# Editing a minibinder against Pal

The target is the peptidoglycan-associated lipoprotein Pal from Thermodesulfobacteriota, possibly a single domain of it.

Target sequence: MQSTPAPEPRSLTESEIREQQRKQVQREVGNMIFFAFNSYELTPESRNILSTKADSLKKYSLFNLVIEGHCDERGTSEYNLALGERRAKASQQFLNHLGVAGERLTVVSCGKERPQDTGHSEAAWSKNRRDEFKIQN

Starting minibinder: GYFLRRLERMMERFYRAFLRLIEENPNLSLDEFMEFNNKIAAEFQEFIKEARSSGVSEEEIEFLEEKFLDLSDFKFEIFKEAKRRRAAQ

Every structure and outcome here comes from computational prediction, and none from an assay.

## Along the binder's second and third helices

What happens with tyrosine in place of the binder's Glu65? Predicted affinity decreases, and the edit is dropped. Glutamate lies against the target's Phe37 and forms a salt bridge with its Arg74, despite the like charge of Glu122 nearby. Tyrosine touches both Phe37 and Arg74 but cannot pair charges, which may explain the loss. The binder's hydrogen bonds to Tyr79 and the Phe37 backbone also disappear, as does its contact with Trp125.

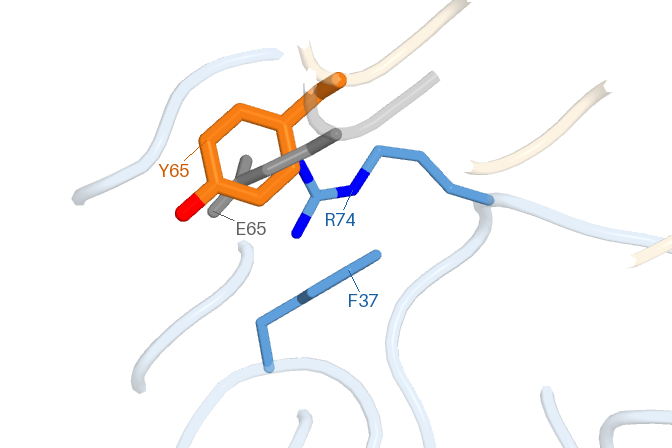
Tyrosine in place of Glu65 near the target's Phe37 and Arg74, with the old side chain gray, the new one orange and target residues blue. Dashes in these pictures mark polar contacts in a single prediction; the text counts only contacts that most of the models share.

How does lysine fare in place of the binder's Glu35? The mutant scores level with the starting design, which stays. Glutamate only grazes the target's Tyr40, whereas lysine makes a backbone hydrogen bond with it, and the binder's Ser72 gains a bond to the target's Asn38. Extra hydrogen bonds in a model need not raise predicted affinity.

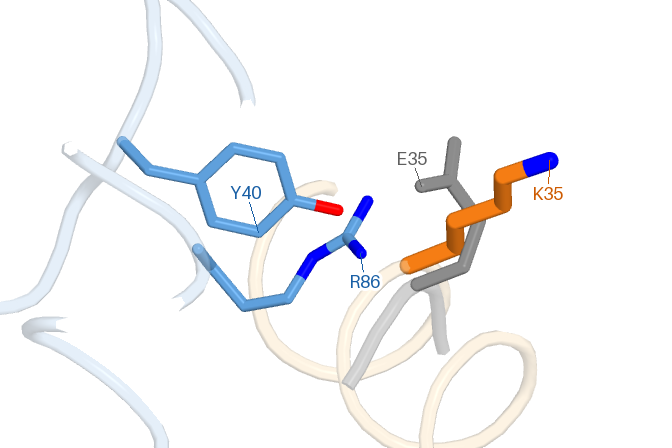
Lysine in place of Glu35, with the target's Tyr40 and Arg86.

What does aspartate do in place of the binder's Ala41? It is predicted to weaken binding greatly and is discarded. Alanine hardly touches the target's Asn38. Aspartate hydrogen-bonds to that residue, but the binder's Phe68 loses contact with it, and bonds to the target's Tyr79 and Glu41 break. A larger, charged side chain probably fits poorly here and unsettles its neighbours.

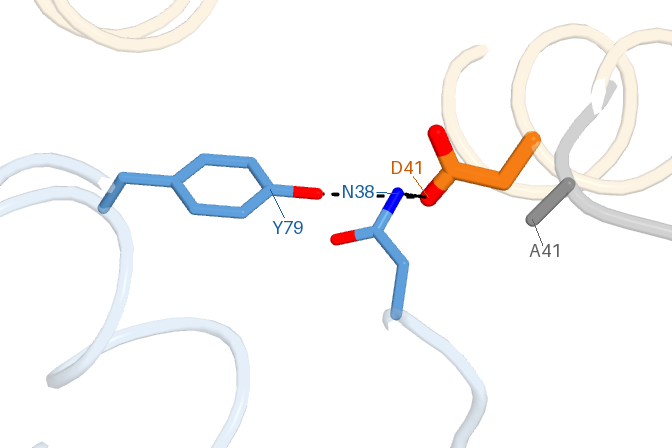
Aspartate in place of Ala41, with the target's Asn38 and Tyr79.

And methionine in place of the binder's Lys80? Predicted affinity increases, making this mutant the best design so far. Lysine rests against the target's Glu78 and forms a salt bridge with it, while methionine barely reaches it. The binder's Ser72 bonds to the target's Asn38, but that also happens with Lys35, to no benefit. The contacts leave the gain unexplained.

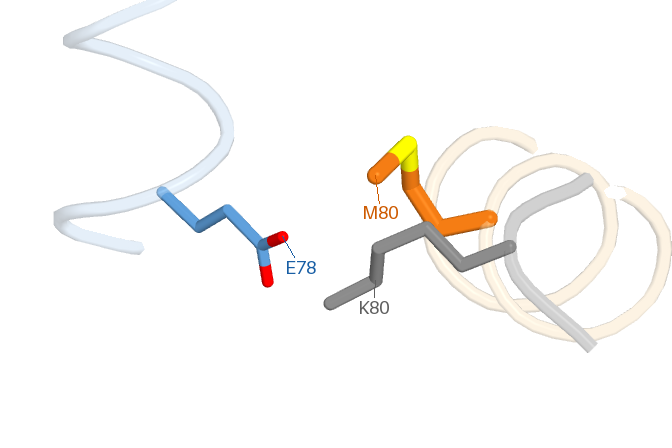
Methionine in place of Lys80, with the target's Glu78.

## The target's Phe37 loop and Trp125

What comes of histidine in place of the binder's Phe44? The mutant scores below the best design so far, so phenylalanine stays. Either ring sits against the target's Phe37. Nearby, the binder's Ala41 gains contact with the target's Asn38 while Phe68 loses it. These small shifts offer no clear cause.

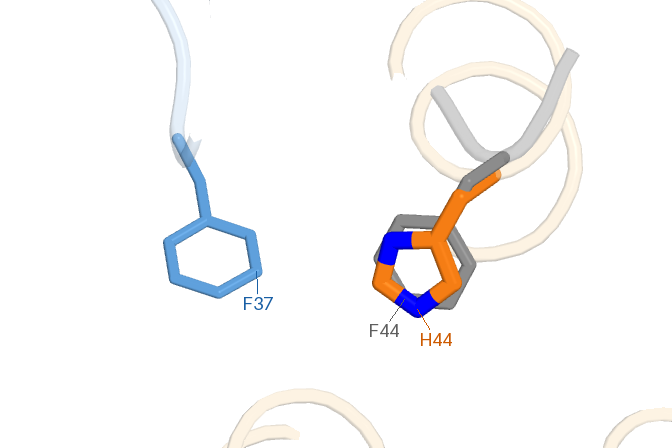
Histidine in place of Phe44, with the target's Phe37.

How does the design respond to glutamine in place of its own Asn38? Predicted affinity is about the same, and the edit is not kept. Asparagine lies against the target's Tyr40 and hydrogen-bonds to that residue's backbone and to Glu41. Glutamine preserves the Tyr40 contacts and trades Glu41 for Ser39, suggesting that a longer amide can do the same job.

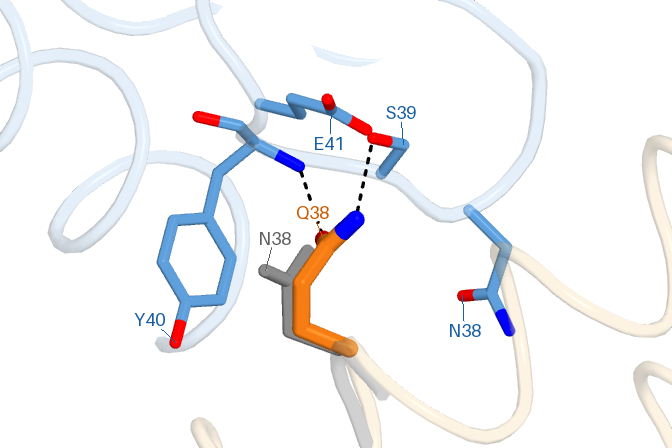
Glutamine in place of the binder's Asn38, with the target's Asn38, Ser39, Tyr40 and Glu41.

What about asparagine in place of the binder's Gln45? This edit is predicted to strengthen binding and is carried forward with Met80. Both amides hydrogen-bond to the backbone of the target's Phe37. The binder's Ala41 now settles against the target's Asn38, while Met34 loses a backbone bond with Tyr40. The shorter side chain may hold the same bond with less flexibility and let the helix sit closer to the loop.

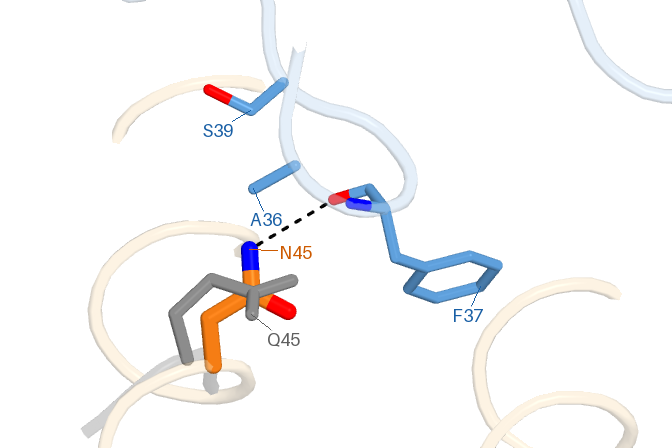
Asparagine in place of Gln45, with the target's Ala36, Phe37 and Ser39.

What follows from aspartate in place of the binder's Glu62? The mutant scores alongside the best design so far and is set aside. Both acids rest against the target's Trp125, so the shorter one apparently reaches far enough. The binder's Asn38 also picks up a hydrogen bond to the target's Ser39.

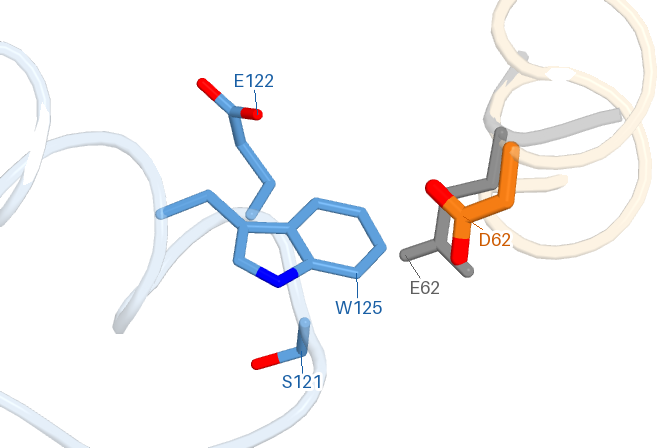
Aspartate in place of Glu62, with the target's Ser121, Glu122 and Trp125.

With Asn45 now present, how does histidine do in place of the binder's Phe44? Predicted affinity is lower, and phenylalanine is retained. The ring again stays against the target's Phe37, and the binder's Asn38 gains a bond to Ser39. Histidine thus carries a penalty in both backgrounds, though the contacts do not reveal why.

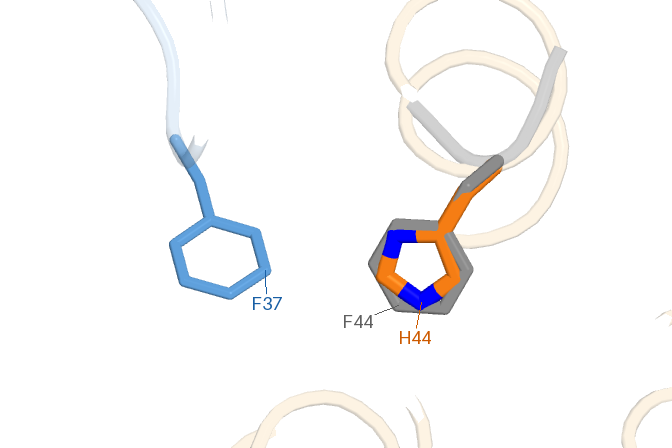
Histidine in place of Phe44, with the target's Phe37.

## Opposite the target's Tyr40 and Glu41

What is the effect of threonine in place of the binder's Asn38? Predicted affinity decreases, so the edit is left behind. In the best design so far, asparagine touches the target's Tyr40 and Glu41 and hydrogen-bonds to both, to Tyr40 through the backbone. Threonine keeps only the packing against Tyr40, probably because its hydroxyl cannot reach as far as an amide.

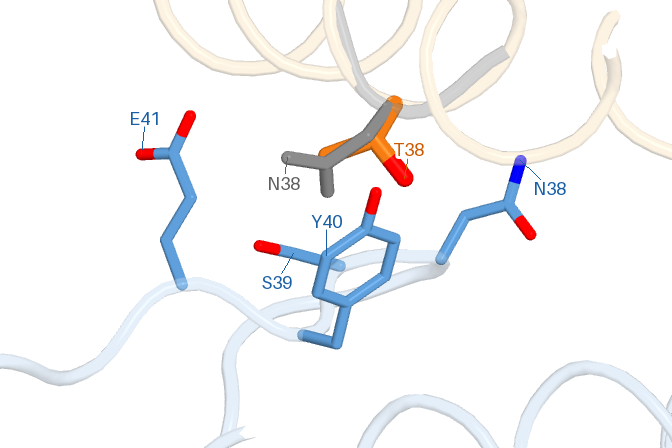
Threonine in place of the binder's Asn38, with the target's Asn38, Ser39, Tyr40 and Glu41.

And serine in place of the binder's Asn38? This mutant scores below the best design so far and is dropped too. Serine touches the target's Tyr40 but makes neither of asparagine's hydrogen bonds. Since serine lacks threonine's branch, the shared problem seems to be short reach more than crowding.

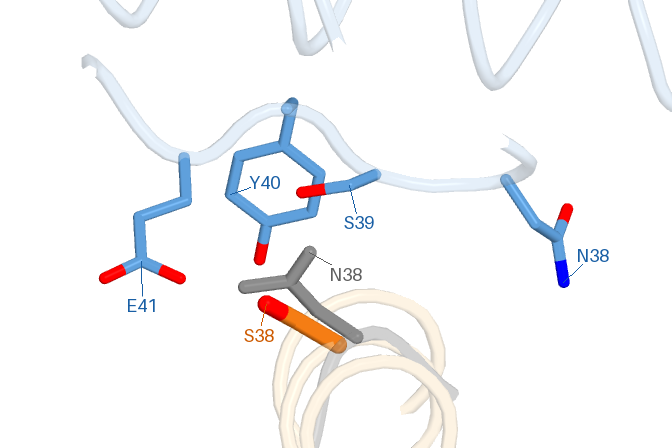
Serine in place of the binder's Asn38, with the target's Asn38, Ser39, Tyr40 and Glu41.

Where does aspartate in place of the binder's Asn38 leave the design? Predicted affinity is far lower, and asparagine stays. Aspartate touches the target's Tyr40 and bonds to Ser39, but gives up the bonds to Glu41 and the Tyr40 backbone. Although nearly the same shape as asparagine, its side chain cannot donate a hydrogen bond and brings a negative charge close to Glu41. That repulsion likely adds to the cost of the lost bonds.

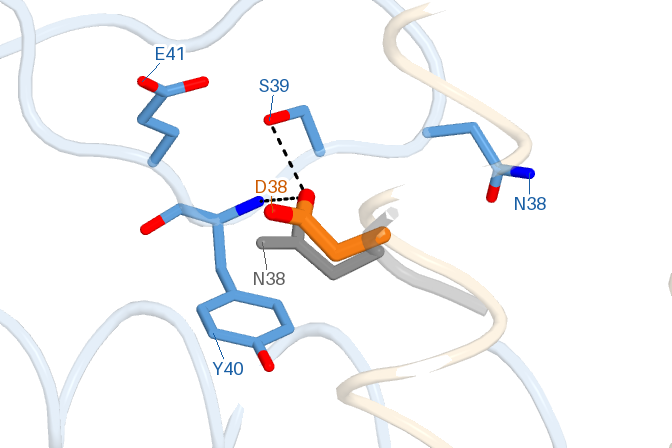
Aspartate in place of the binder's Asn38, with the target's Asn38, Ser39, Tyr40 and Glu41.

## The target's Tyr79 and the loop from Ala36 to Glu41

What happens with valine in place of the binder's Asp73? The mutant scores above the best design so far and replaces it. Aspartate touches the target's Thr76 and hydrogen-bonds to its backbone, whereas valine leans on Tyr79. The binder's Leu69 and Ser72 also come against Tyr79 as Met34 leaves it, and the binder's Asn38 bonds to Ser39. Nonpolar packing around the tyrosine ring appears to be worth more than the lost polar contact.

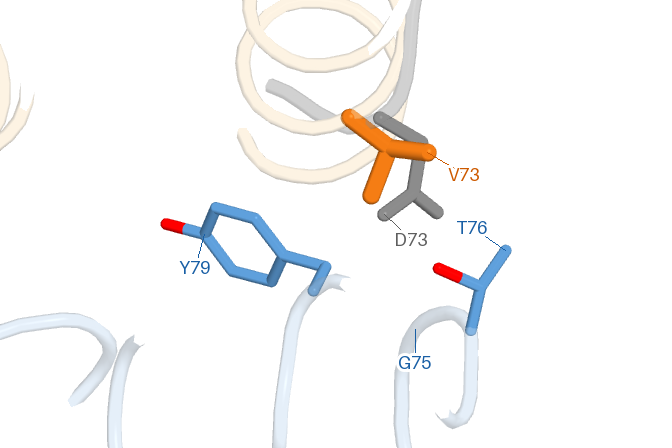
Valine in place of Asp73, with the target's Gly75, Thr76 and Tyr79.

How does tyrosine fare in place of the binder's Asn45? It is predicted to weaken binding and is not adopted. The ring touches the target's Ala36, but the hydrogen bond to the Phe37 backbone is gone, and the binder's Ala41 loses contact with the target's Asn38. Taken with the glutamine result, this suggests that the site suits a compact amide.

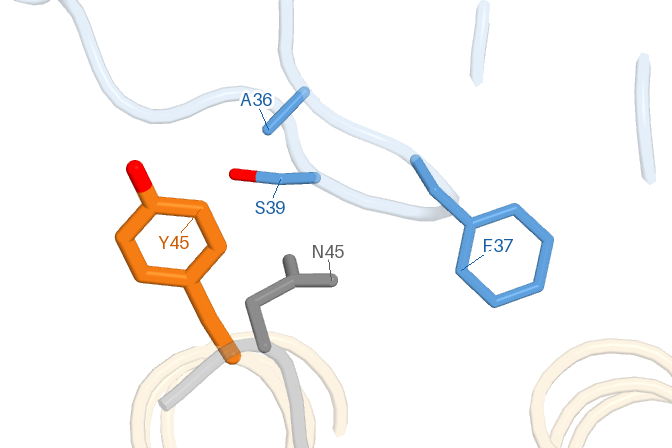
Tyrosine in place of Asn45, with the target's Ala36, Phe37 and Ser39.

With Val73 on board, what does glutamine do in place of the binder's Asn38? Predicted affinity holds steady, and asparagine is kept. Both amides now bond to the target's Ser39 and the Tyr40 backbone. Glutamine adds packing on Ser39, while the binder's Phe68 slips off the target's Asn38. Of the residues tried here, only the amides keep the Tyr40 backbone bond, which may be why they score best.

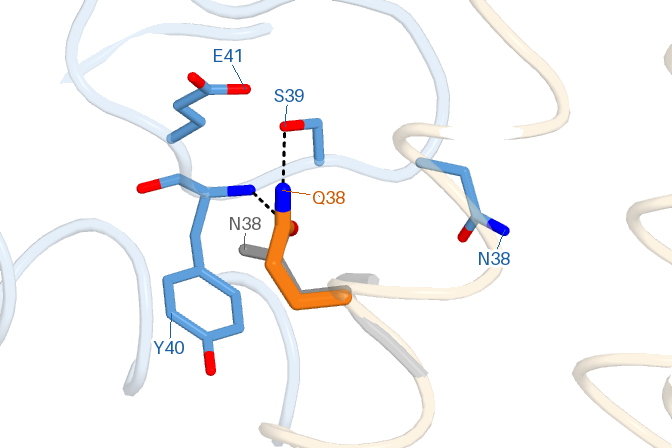
Glutamine in place of the binder's Asn38, with the target's Asn38, Ser39, Tyr40 and Glu41.

What comes of arginine in place of the binder's Ala42? Predicted affinity is essentially unchanged, so the edit goes no further. Alanine has no lasting contact with the target, while arginine reaches Glu41 and forms a salt bridge. The pairing may only just repay the cost of ordering a long side chain and displacing water.

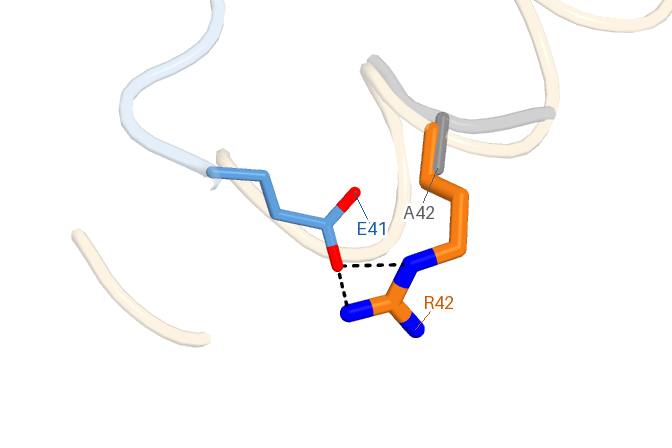
Arginine in place of Ala42, with the target's Glu41.

## Around the target's Trp125, Phe37 and Glu122

How does aspartate in place of the binder's Glu62 do in this background? The mutant scores on a par with the best design so far, and glutamate remains. Each acid lies against the target's Trp125, so this contact again seems indifferent to a small change in length.

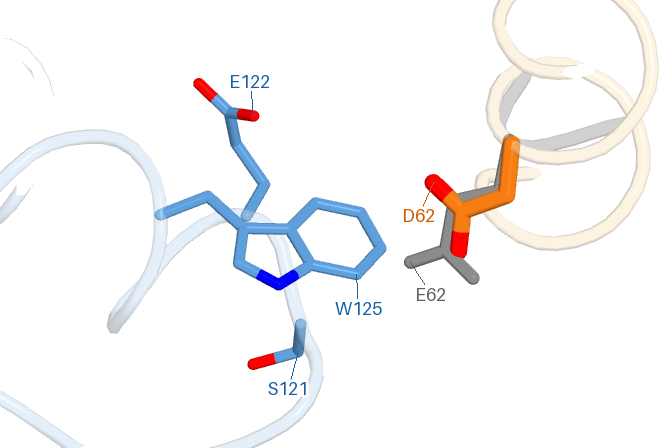
Aspartate in place of Glu62, with the target's Ser121, Glu122 and Trp125.

What about asparagine in place of the binder's Phe44? Predicted affinity barely moves, and the edit is not kept. Unlike phenylalanine, asparagine makes no lasting contact with the target. The binder's Phe68 also leaves the target's Phe37 and Asn38, while Ala41 gains contact with Ser39. A ring at position 44 therefore seems dispensable in this design, and the contacts cannot explain why histidine, which keeps touching Phe37, scores lower in the earlier ones.

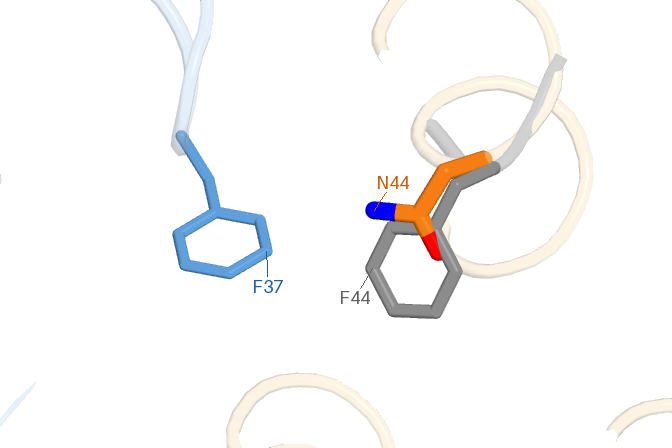
Asparagine in place of Phe44, with the target's Phe37.

And tyrosine in place of the binder's Arg52? The edit is predicted to leave binding much as it is, and arginine stays. Arginine only brushes the target's Glu122, and tyrosine finds no stable partner. The position probably lies too far out to matter much.

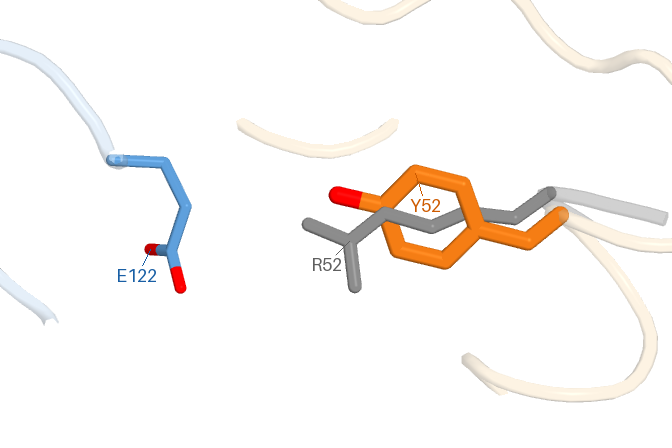
Tyrosine in place of Arg52, with the target's Glu122.

## What Pal wants from a binder

The best design overall carries methionine in place of Lys80, asparagine in place of Gln45 and valine in place of Asp73. It scores far above the starting design, and its interface is predicted with confidence.

Final sequence: GYFLRRLERMMERFYRAFLRLIEENPNLSLDEFMEFNNKIAAEFNEFIKEARSSGVSEEEIEFLEEKFLDLSVFKFEIFMEAKRRRAAQ

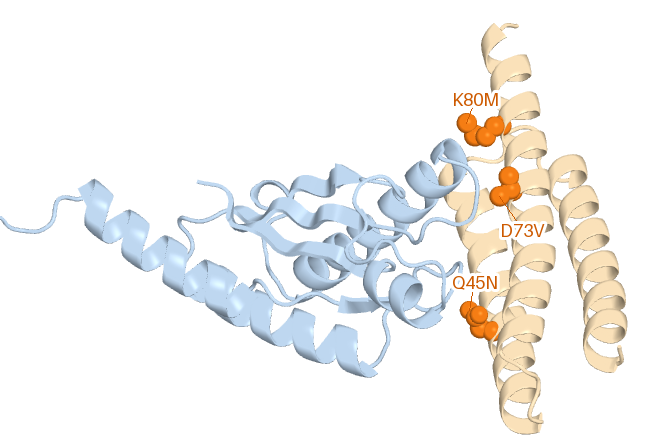
The final complex, with the target pale blue, the binder pale orange and the side chains that differ from the start as orange spheres.

Along the target's loop from Phe37 to Glu41, the predictions favor neutral amides that bond to the backbone: asparagine or glutamine at binder position 38 for Tyr40, and asparagine at 45 for Phe37. Between them, binder position 41 does much better as alanine than as aspartate.

Around the target's Tyr79, they favor nonpolar packing, with Val73 joining the binder's Leu69, Ser72 and Phe76. Methionine is preferred to lysine at binder position 80. Glutamate beats tyrosine at 65, where it pairs with the target's Arg74, and either acid serves at 62 against Trp125.

Other contacts in the final model are untested by edits. The binder's Asp31 and Arg84 pair with the target's Arg86 and Glu78, respectively. Its Met34 lies against Ala82, Leu83 and Arg86, its Asn37 bonds to Tyr79, and its Phe68 covers the target's Phe37 and Asn38.

In the binder, the predictions argue most strongly against aspartate at 38 or 41, and also against serine or threonine at 38, histidine at 44 and tyrosine at 45 or 65. New polar contacts from positions 35 and 42 bring no predicted gain, so an added bond alone is a poor guide to a better design.